# Redesigning a minibinder against a bacterial four-helix bundle protein

The target, a bacterial four-helix bundle protein: MSIQSYRELDAWKLGMELAEACYRLSQTFPTEHRYELTSQVRRAALSVPSNVAEGYGRRNRGEYLQFLGIARGSLRELETCLILAQRIEIGKGADEVLEKCDRVGRVLYGLEKSLTRSGT

The starting minibinder, 71 residues long: SFEDFLDPEDREEFREEFRERLEAARRAESPSQRRFVFEVAQSEAFGLVWGKDNHFEALREFRREFEEALR

Modelled complex:
């Protein structure tokens, strides 16, 4: 099976779209926030699809769920950063990105739910 | 059919979820919302066939069945 198969996963594709949106949004952050908030947004955003891909490559369902849990945790961290950006008035356009976070979260939930219901 | 790829204990719940996702897709107010419902449904389906040697064949069957039922 091709390693590129994780690229067909909706969680990965939407995660990549989210990461792109986060990079573009964070480019608008004021210079004084670049090394703190910008860096954290970009790291958390990339972590989401990265962990989806890493988990896909595992042979054990428990390991897959572990990496999906890390992806979900990174998504929550990202949401927190975006909400903070809004509260300190530097996150114009963050609502659109937060909507993408919600979509990724729902897709991740569906995958996690299905993986946990199987008896193996 | 897609459920032929599933362990027997997963088939009834899959049927219920498939019906629910199909109804949600039919009620979608935009092509974007409909695509998102499909993406959620497809992710759920993948979780049920993950680890099986033929999971890509299963996903192609899922896509075919969902699209056919939506028409």
């Amino acid at each position: 099976m091709s390693i590129q198969s994780y690229r067909e996963l909706d969680a990965w594709k939407l995660g990549m779209e989210l990461a792109e949106a986060c990079y573009r949004l964070s480019q608008t952050f004021p210079t004084e926030h670049r090394y703190e908030l910008t860096s954290q947004v970009r790291r958390a955003a990339l972590s989401v699809p990265s962990n989806v891909a890493e988990g896909y490559g595992r042979r054990n369902r428990g390991e897959y769920l572990q990496f999906l849990g890390i992806a979900r945790g990174s998504l929550r961290e990202l949401e927190t950063c975006l909400i903070l950006a809004q509260r300190i008035e530097i996150g114009k356009g963050a609502d659109e990105v937060l909507e993408k976070c919600d979509r990724v979260g729902r897709v991740l939930y569906g995958l996690e739910k299905s993986l946990t219901r199987s008896g193996t | 059919s897609f459920e032929d790829f599933l362990d027997p204990e997963d088939r009834e719940e899959f049927r219920e979820e498939f019906r629910e996702r199909l109804e949600a897709a039919r009620r979608a107010e935009s092509p974007s919302q409909r695509r998102f419902v499909f993406e959620v449904a497809q992710s759920e389906a993948f979780g049920l066939v993950w680890g099986k040697d033929n999971h890509f064949e299963a996903l192609r069957e899922f896509r075919r069945e969902f699209e056919e039922a939506l028409r």

The site is mostly helical. The binder's second helix lies along the target from Arg103 to Ser114, while its first helix offers glutamates to target Lys113 and Arg117. Binder Phe46 and Trp50 cover a hydrophobic patch formed by target Leu9, Tyr56, Tyr64, Leu111 and Leu115, and the third helix reaches target Ser5 and Glu8.

All structures and binding effects here are computed, not measured. Replacements always refer to the binder, and each candidate is made from and compared with the running best.

## Candidate 1

Glu17Leu/Phe56Leu gives a predicted loss. In the first helix, binder Leu17 cannot keep the glutamate's salt bridges to target Lys113 and Arg117. In the third, binder Leu56 still touches target Ser5 but no longer Glu8. Either replacement could be responsible.

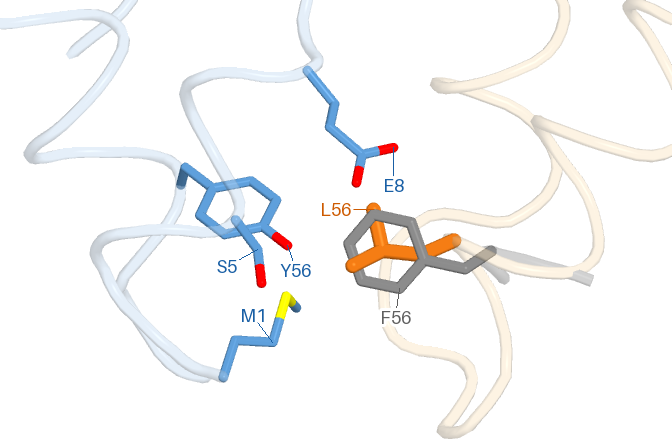
Phe56Leu, with the old side chain gray, the new one orange, and target Ser5, Glu8 and Tyr56 blue. In every panel, a dashed line is a polar contact in that particular model; only those that persist from model to model count as bonds in the text.

## Candidate 2

Glu9Phe/Phe56Glu brings a large predicted loss, and the binder cannot be placed reliably. Binder Glu9, in the first helix, had no lasting target contact. Suspicion falls more on position 56, where a carboxylate would replace a ring lying against the target's acidic Glu8.

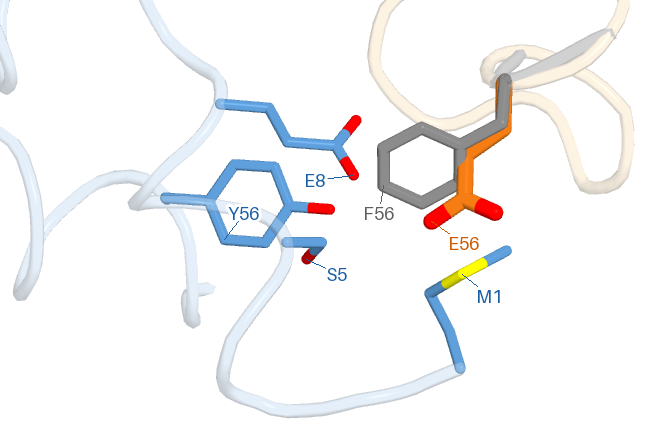
Phe56Glu, superimposed on the earlier pose, near target Ser5, Glu8 and Tyr56.

## Candidate 3

Phe36Leu yields a predicted gain and becomes the running best. Like the phenylalanine, this second-helix leucine rests against target Arg103 and Arg106. Binder Ser32 now hydrogen-bonds to the former and binder Val40 meets the latter, suggesting that the smaller side chain lets the helix settle more snugly.

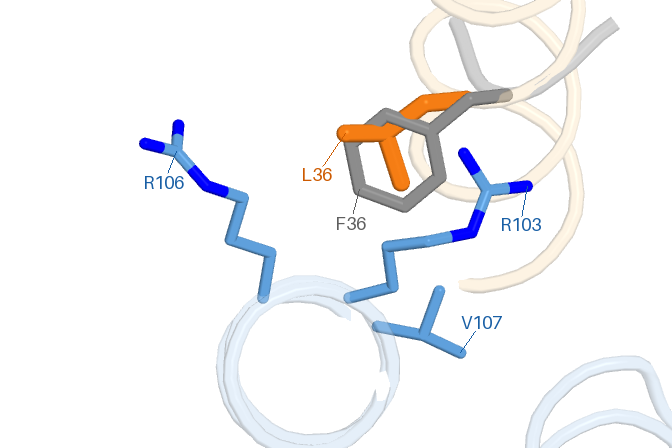
Phe36Leu beside target Arg103, Arg106 and Val107.

## Candidate 4

With Gly47Val the predicted loss is large, and no dependable binding mode emerges. This second-helix glycine only grazed target Leu111, Ser114, Leu115 and Ser118. It probably allows a close approach that a branched side chain would obstruct.

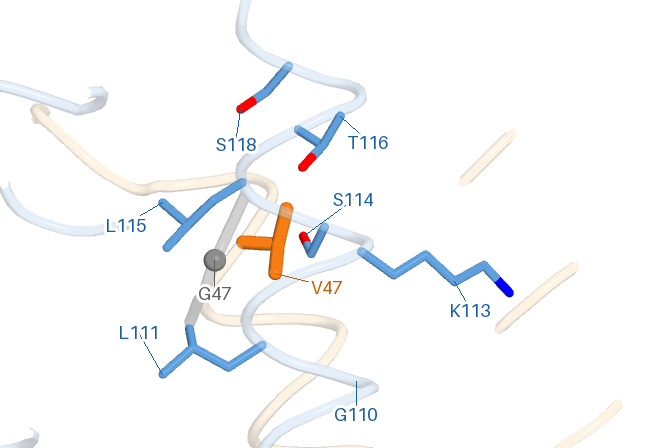
Gly47Val, overlaid on the earlier pose, facing target Leu111, Ser114, Leu115 and Ser118.

## Candidate 5

Glu13Tyr/Phe46Tyr produces a large predicted loss. Binder Tyr13 leans on target Arg117, but the salt bridges to that arginine from binder positions 13 and 17 disappear. Binder Tyr46 keeps target Leu9 and Tyr56 and adds Tyr64 and Leu111. Lost charge pairing, or a hydroxyl in hydrophobic surroundings, may outweigh the extra contact.

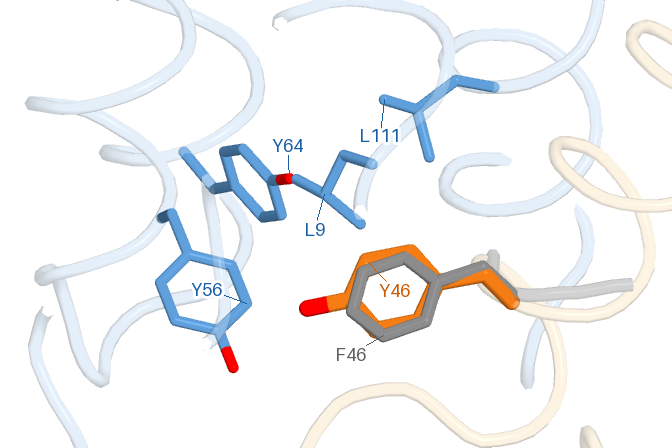
Phe46Tyr among target Leu9, Tyr56, Tyr64 and Leu111.

## Candidate 6

Glu13Phe/Ser43Gly/Gly47Val/His55Ala comes out as a large predicted loss, with uncertain placement. Binder Glu13 had paired with target Arg117, while binder Ser43 and His55 hydrogen-bonded to the target's Val107 backbone and Tyr56, respectively. Gly47Val, already damaging alone, could be explanation enough.

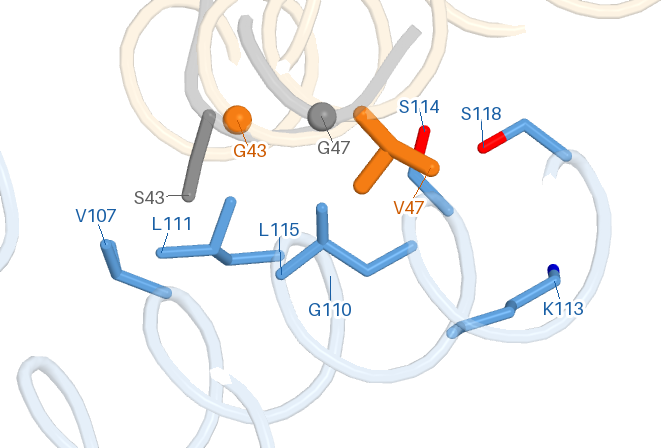
Ser43Gly/Gly47Val, set on the earlier pose, opposite target Val107, Gly110, Leu111 and Ser114.

## Candidate 7

Gln33Glu/Trp50Phe is a predicted gain, and both replacements carry forward. Binder Phe50, in the loop after the second helix, keeps the tryptophan's contacts with target Tyr56, Asn60, Arg61, Tyr64 and Leu115, adding Arg59 and a backbone hydrogen bond to Arg61. Binder Ser43 loses its hydrogen bond, however. The smaller ring may fit better, though binder position 33, without a stable target contact before or after, could contribute indirectly.

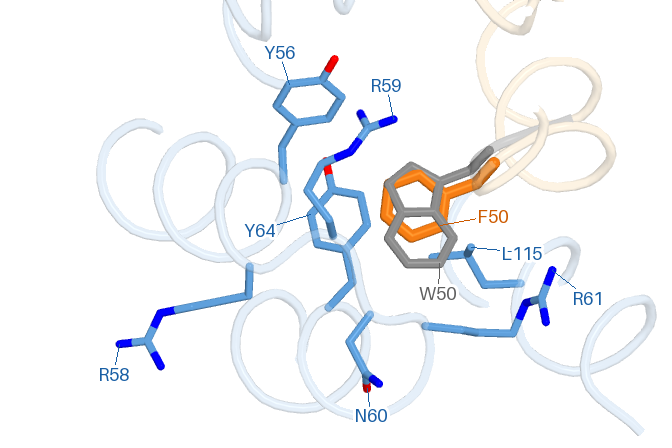
Trp50Phe with target Tyr56, Arg59, Asn60, Arg61, Tyr64 and Leu115.

## Candidate 8

Glu13Phe/Gln42Gly/Glu44Thr/Phe50Val leads to a large predicted loss and no trustworthy complex. Binder Glu13 had engaged target Arg117, binder Gln42 target Asp10, and binder Glu44 target Gly110 and Ser114. Valine is probably too short to stand in for the loop's ring, but the effects cannot be separated.

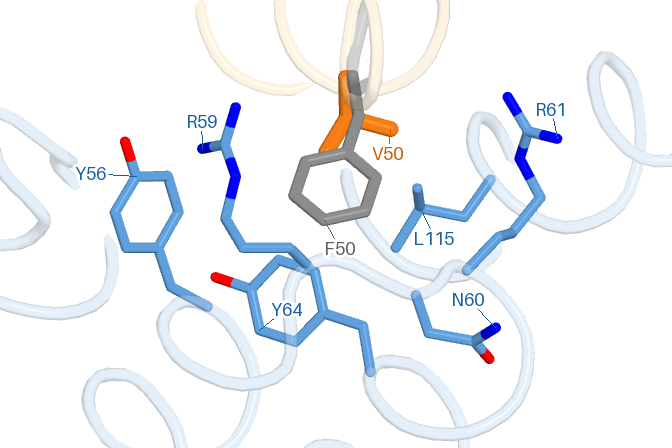
Phe50Val, superimposed on the earlier pose, near target Tyr56, Arg61, Tyr64 and Leu115.

## Candidate 9

For Glu13Ser/Glu17Arg/Leu48Gln/Phe56Tyr, a loss is predicted. Binder Gln48 and Tyr56 preserve their predecessors' contacts. Binder Ser13, though, gives up the salt bridge to target Arg117, and binder Arg17 brings positive charge near target Lys113, making electrostatics a plausible cause.

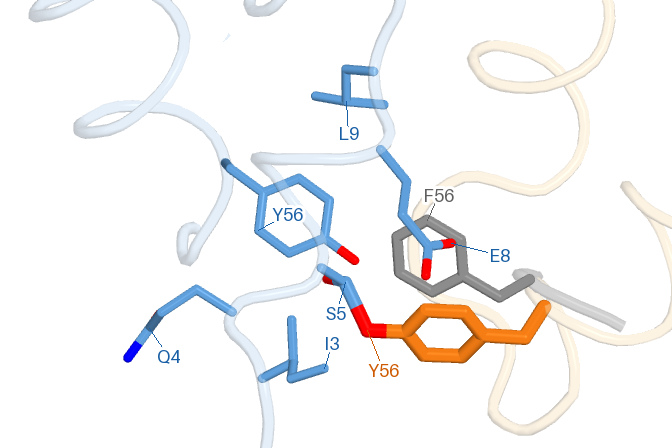
Phe56Tyr beside target Ser5, Glu8, Leu9 and Tyr56.

## Candidate 10

Val40Glu alone causes a large predicted loss. The second-helix valine sat against target Arg106 and Val107. With glutamate the binder shifts, and the new side chain merely brushes target Arg43. Despite the arginines nearby, this spot seems to need a nonpolar group, perhaps because burying a carboxylate is costly.

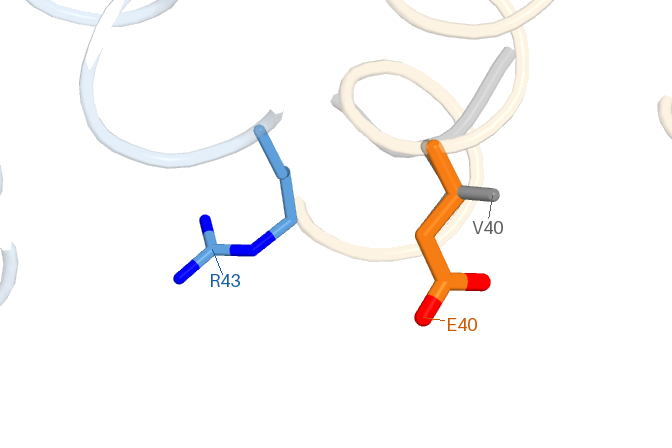
Val40Glu near target Arg43, with the old binder overlaid on the new pose.

## Candidate 11

Leu48Phe/Phe50Ile registers a predicted loss. Binder Phe48, late in the second helix, reaches target Arg117 as well as Ser114, and binder Asp10 takes over from binder Glu13 in pairing with that arginine. Binder Ile50 retains only target Tyr64 from the ring's broad footprint, which is likely the greater cost.

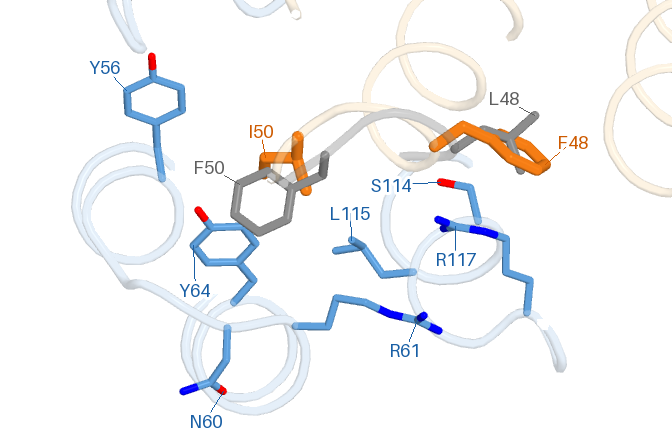
Leu48Phe/Phe50Ile with target Tyr56, Tyr64, Ser114 and Arg117.

## Candidate 12

Glu13Phe/Arg21Tyr/Ser32Lys/His55Gln delivers a predicted gain and becomes the running best. Binder Phe13 lies against target Lys113 and Arg117, which gain salt bridges from binder Glu17 and Asp10, respectively. Arg21Tyr removes a positive charge near target Lys113. Ser32Lys trades hydrogen bonds to target Arg103 for a salt bridge to target Glu99, and His55Gln preserves the hydrogen bond to target Tyr56. Better charge matching may explain the gain, but no replacement can be credited individually.

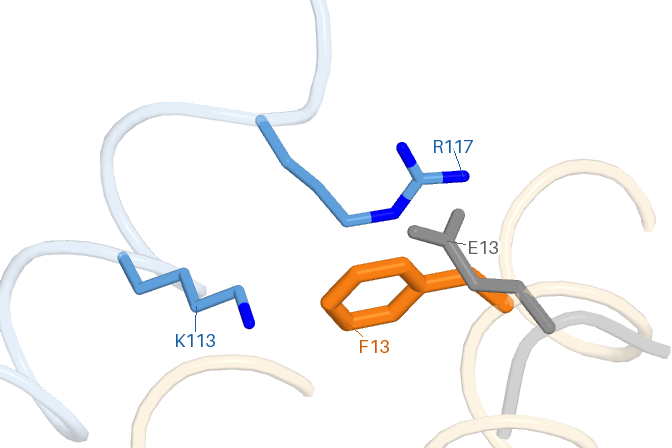
Glu13Phe alongside target Lys113 and Arg117.

## Candidate 13

Gly47Gln/Leu48Gln/Phe50Leu/Phe56Trp results in a large predicted loss, leaving the pose in doubt. Binder Leu48 had touched target Ser114, and both phenylalanines met target Tyr56. Altering those contacts may matter, as may crowding a glutamine into the glycine position where valine fared badly.

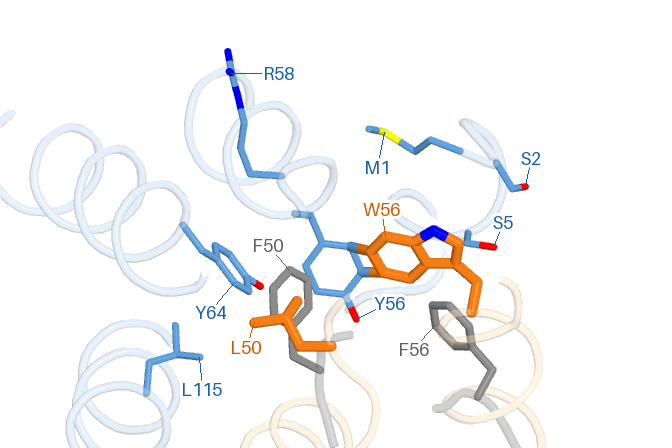
Phe50Leu/Phe56Trp with target Ser5, Tyr56, Tyr64 and Leu115.

## Candidate 14

Ser43Tyr incurs a large predicted loss, with no convincing placement. In the running best, this second-helix serine nestles against target Val107 and again hydrogen-bonds to its backbone. Tyrosine also has a hydroxyl, but its ring is presumably too bulky here.

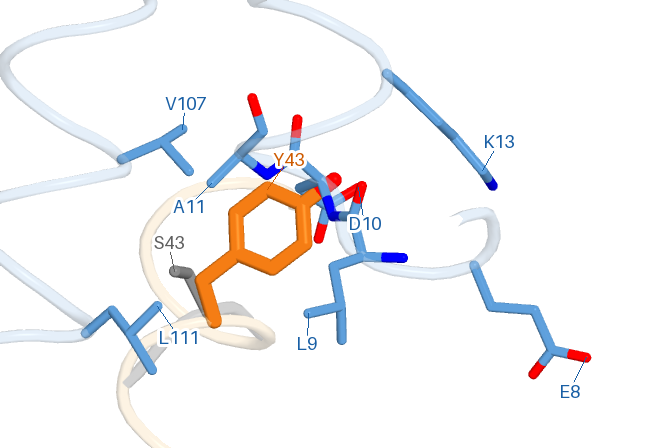
Ser43Tyr, overlaid on the earlier pose, among target Leu9, Asp10, Val107 and Leu111.

## Candidate 15

Leu36Lys shows a large predicted loss, and the binding mode is unresolved. Putting a positive charge where the leucine met target Arg103 and Arg106 probably turns a nonpolar contact into repulsion.

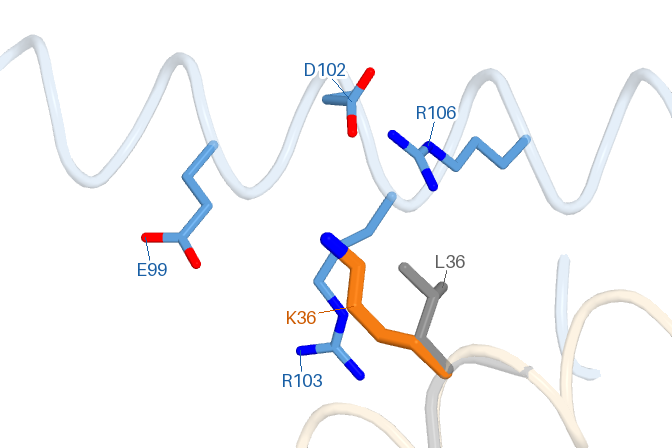
Leu36Lys, set on the earlier pose, near target Glu99, Asp102, Arg103 and Arg106.

## Candidate 16

Leu36Ile/Phe50Leu/Gln55Met/Arg63Val amounts to a large predicted loss, without a reliable structure to explain it. The binder sheds its loop ring and the amide that bonded to target Tyr56, and changes shape beside target Arg103 and Arg106. Binder Arg63 only skimmed target Glu8, so it may matter less.

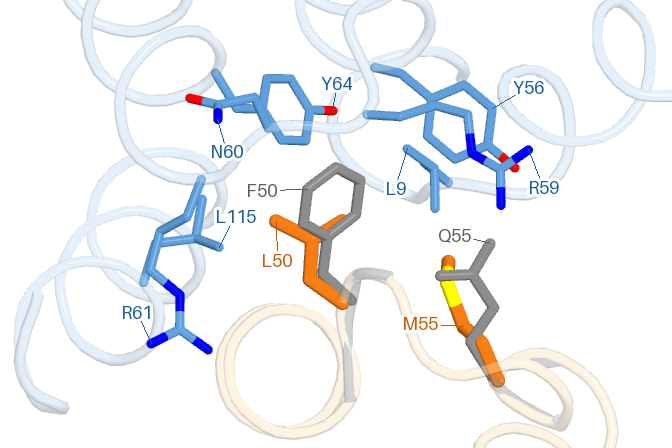
Phe50Leu/Gln55Met, superimposed on the earlier pose, near target Tyr56, Arg61, Tyr64 and Leu115.

## The best design

Candidate 12 is the overall best, a large predicted gain over the start, and carries Glu13Phe/Arg21Tyr/Ser32Lys/Gln33Glu/Phe36Leu/Trp50Phe/His55Gln. Its interface is modelled with confidence.

Its sequence: SFEDFLDPEDREFFREEFREYLEAARRAESPKERRLVFEVAQSEAFGLVFGKDNQFEALREFRREFEEALR

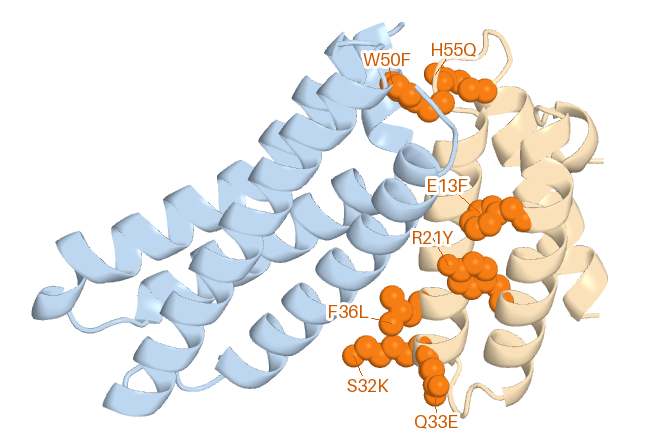
The final complex, with the target pale blue, the binder pale orange and side chains that differ from the start as orange spheres.

## What this target wants

The predictions favor a closely fitting second helix. Nonpolar binder Leu36 and Val40 cover the target's Arg103, Arg106 and Val107, while small binder Ser43 and Gly47 leave room for close approach. Single replacements argue against lysine at 36, glutamate at 40, and added bulk at 43 or 47.

Around target Tyr56, they favor phenylalanine at binder positions 46, 50 and 56, with a hydrogen-bonding residue at 55. Every candidate with an aliphatic residue at 50 shows a predicted loss, though always alongside other replacements.

At the edges, the evidence also comes from combined replacements, and it favors complementary charge: binder Asp10 and Glu17 flanking binder Phe13 opposite target Lys113 and Arg117, and binder Lys32 facing target Glu99. The predictions discourage leaving target Lys113 and Arg117 without acidic partners, or placing positive charge beside them.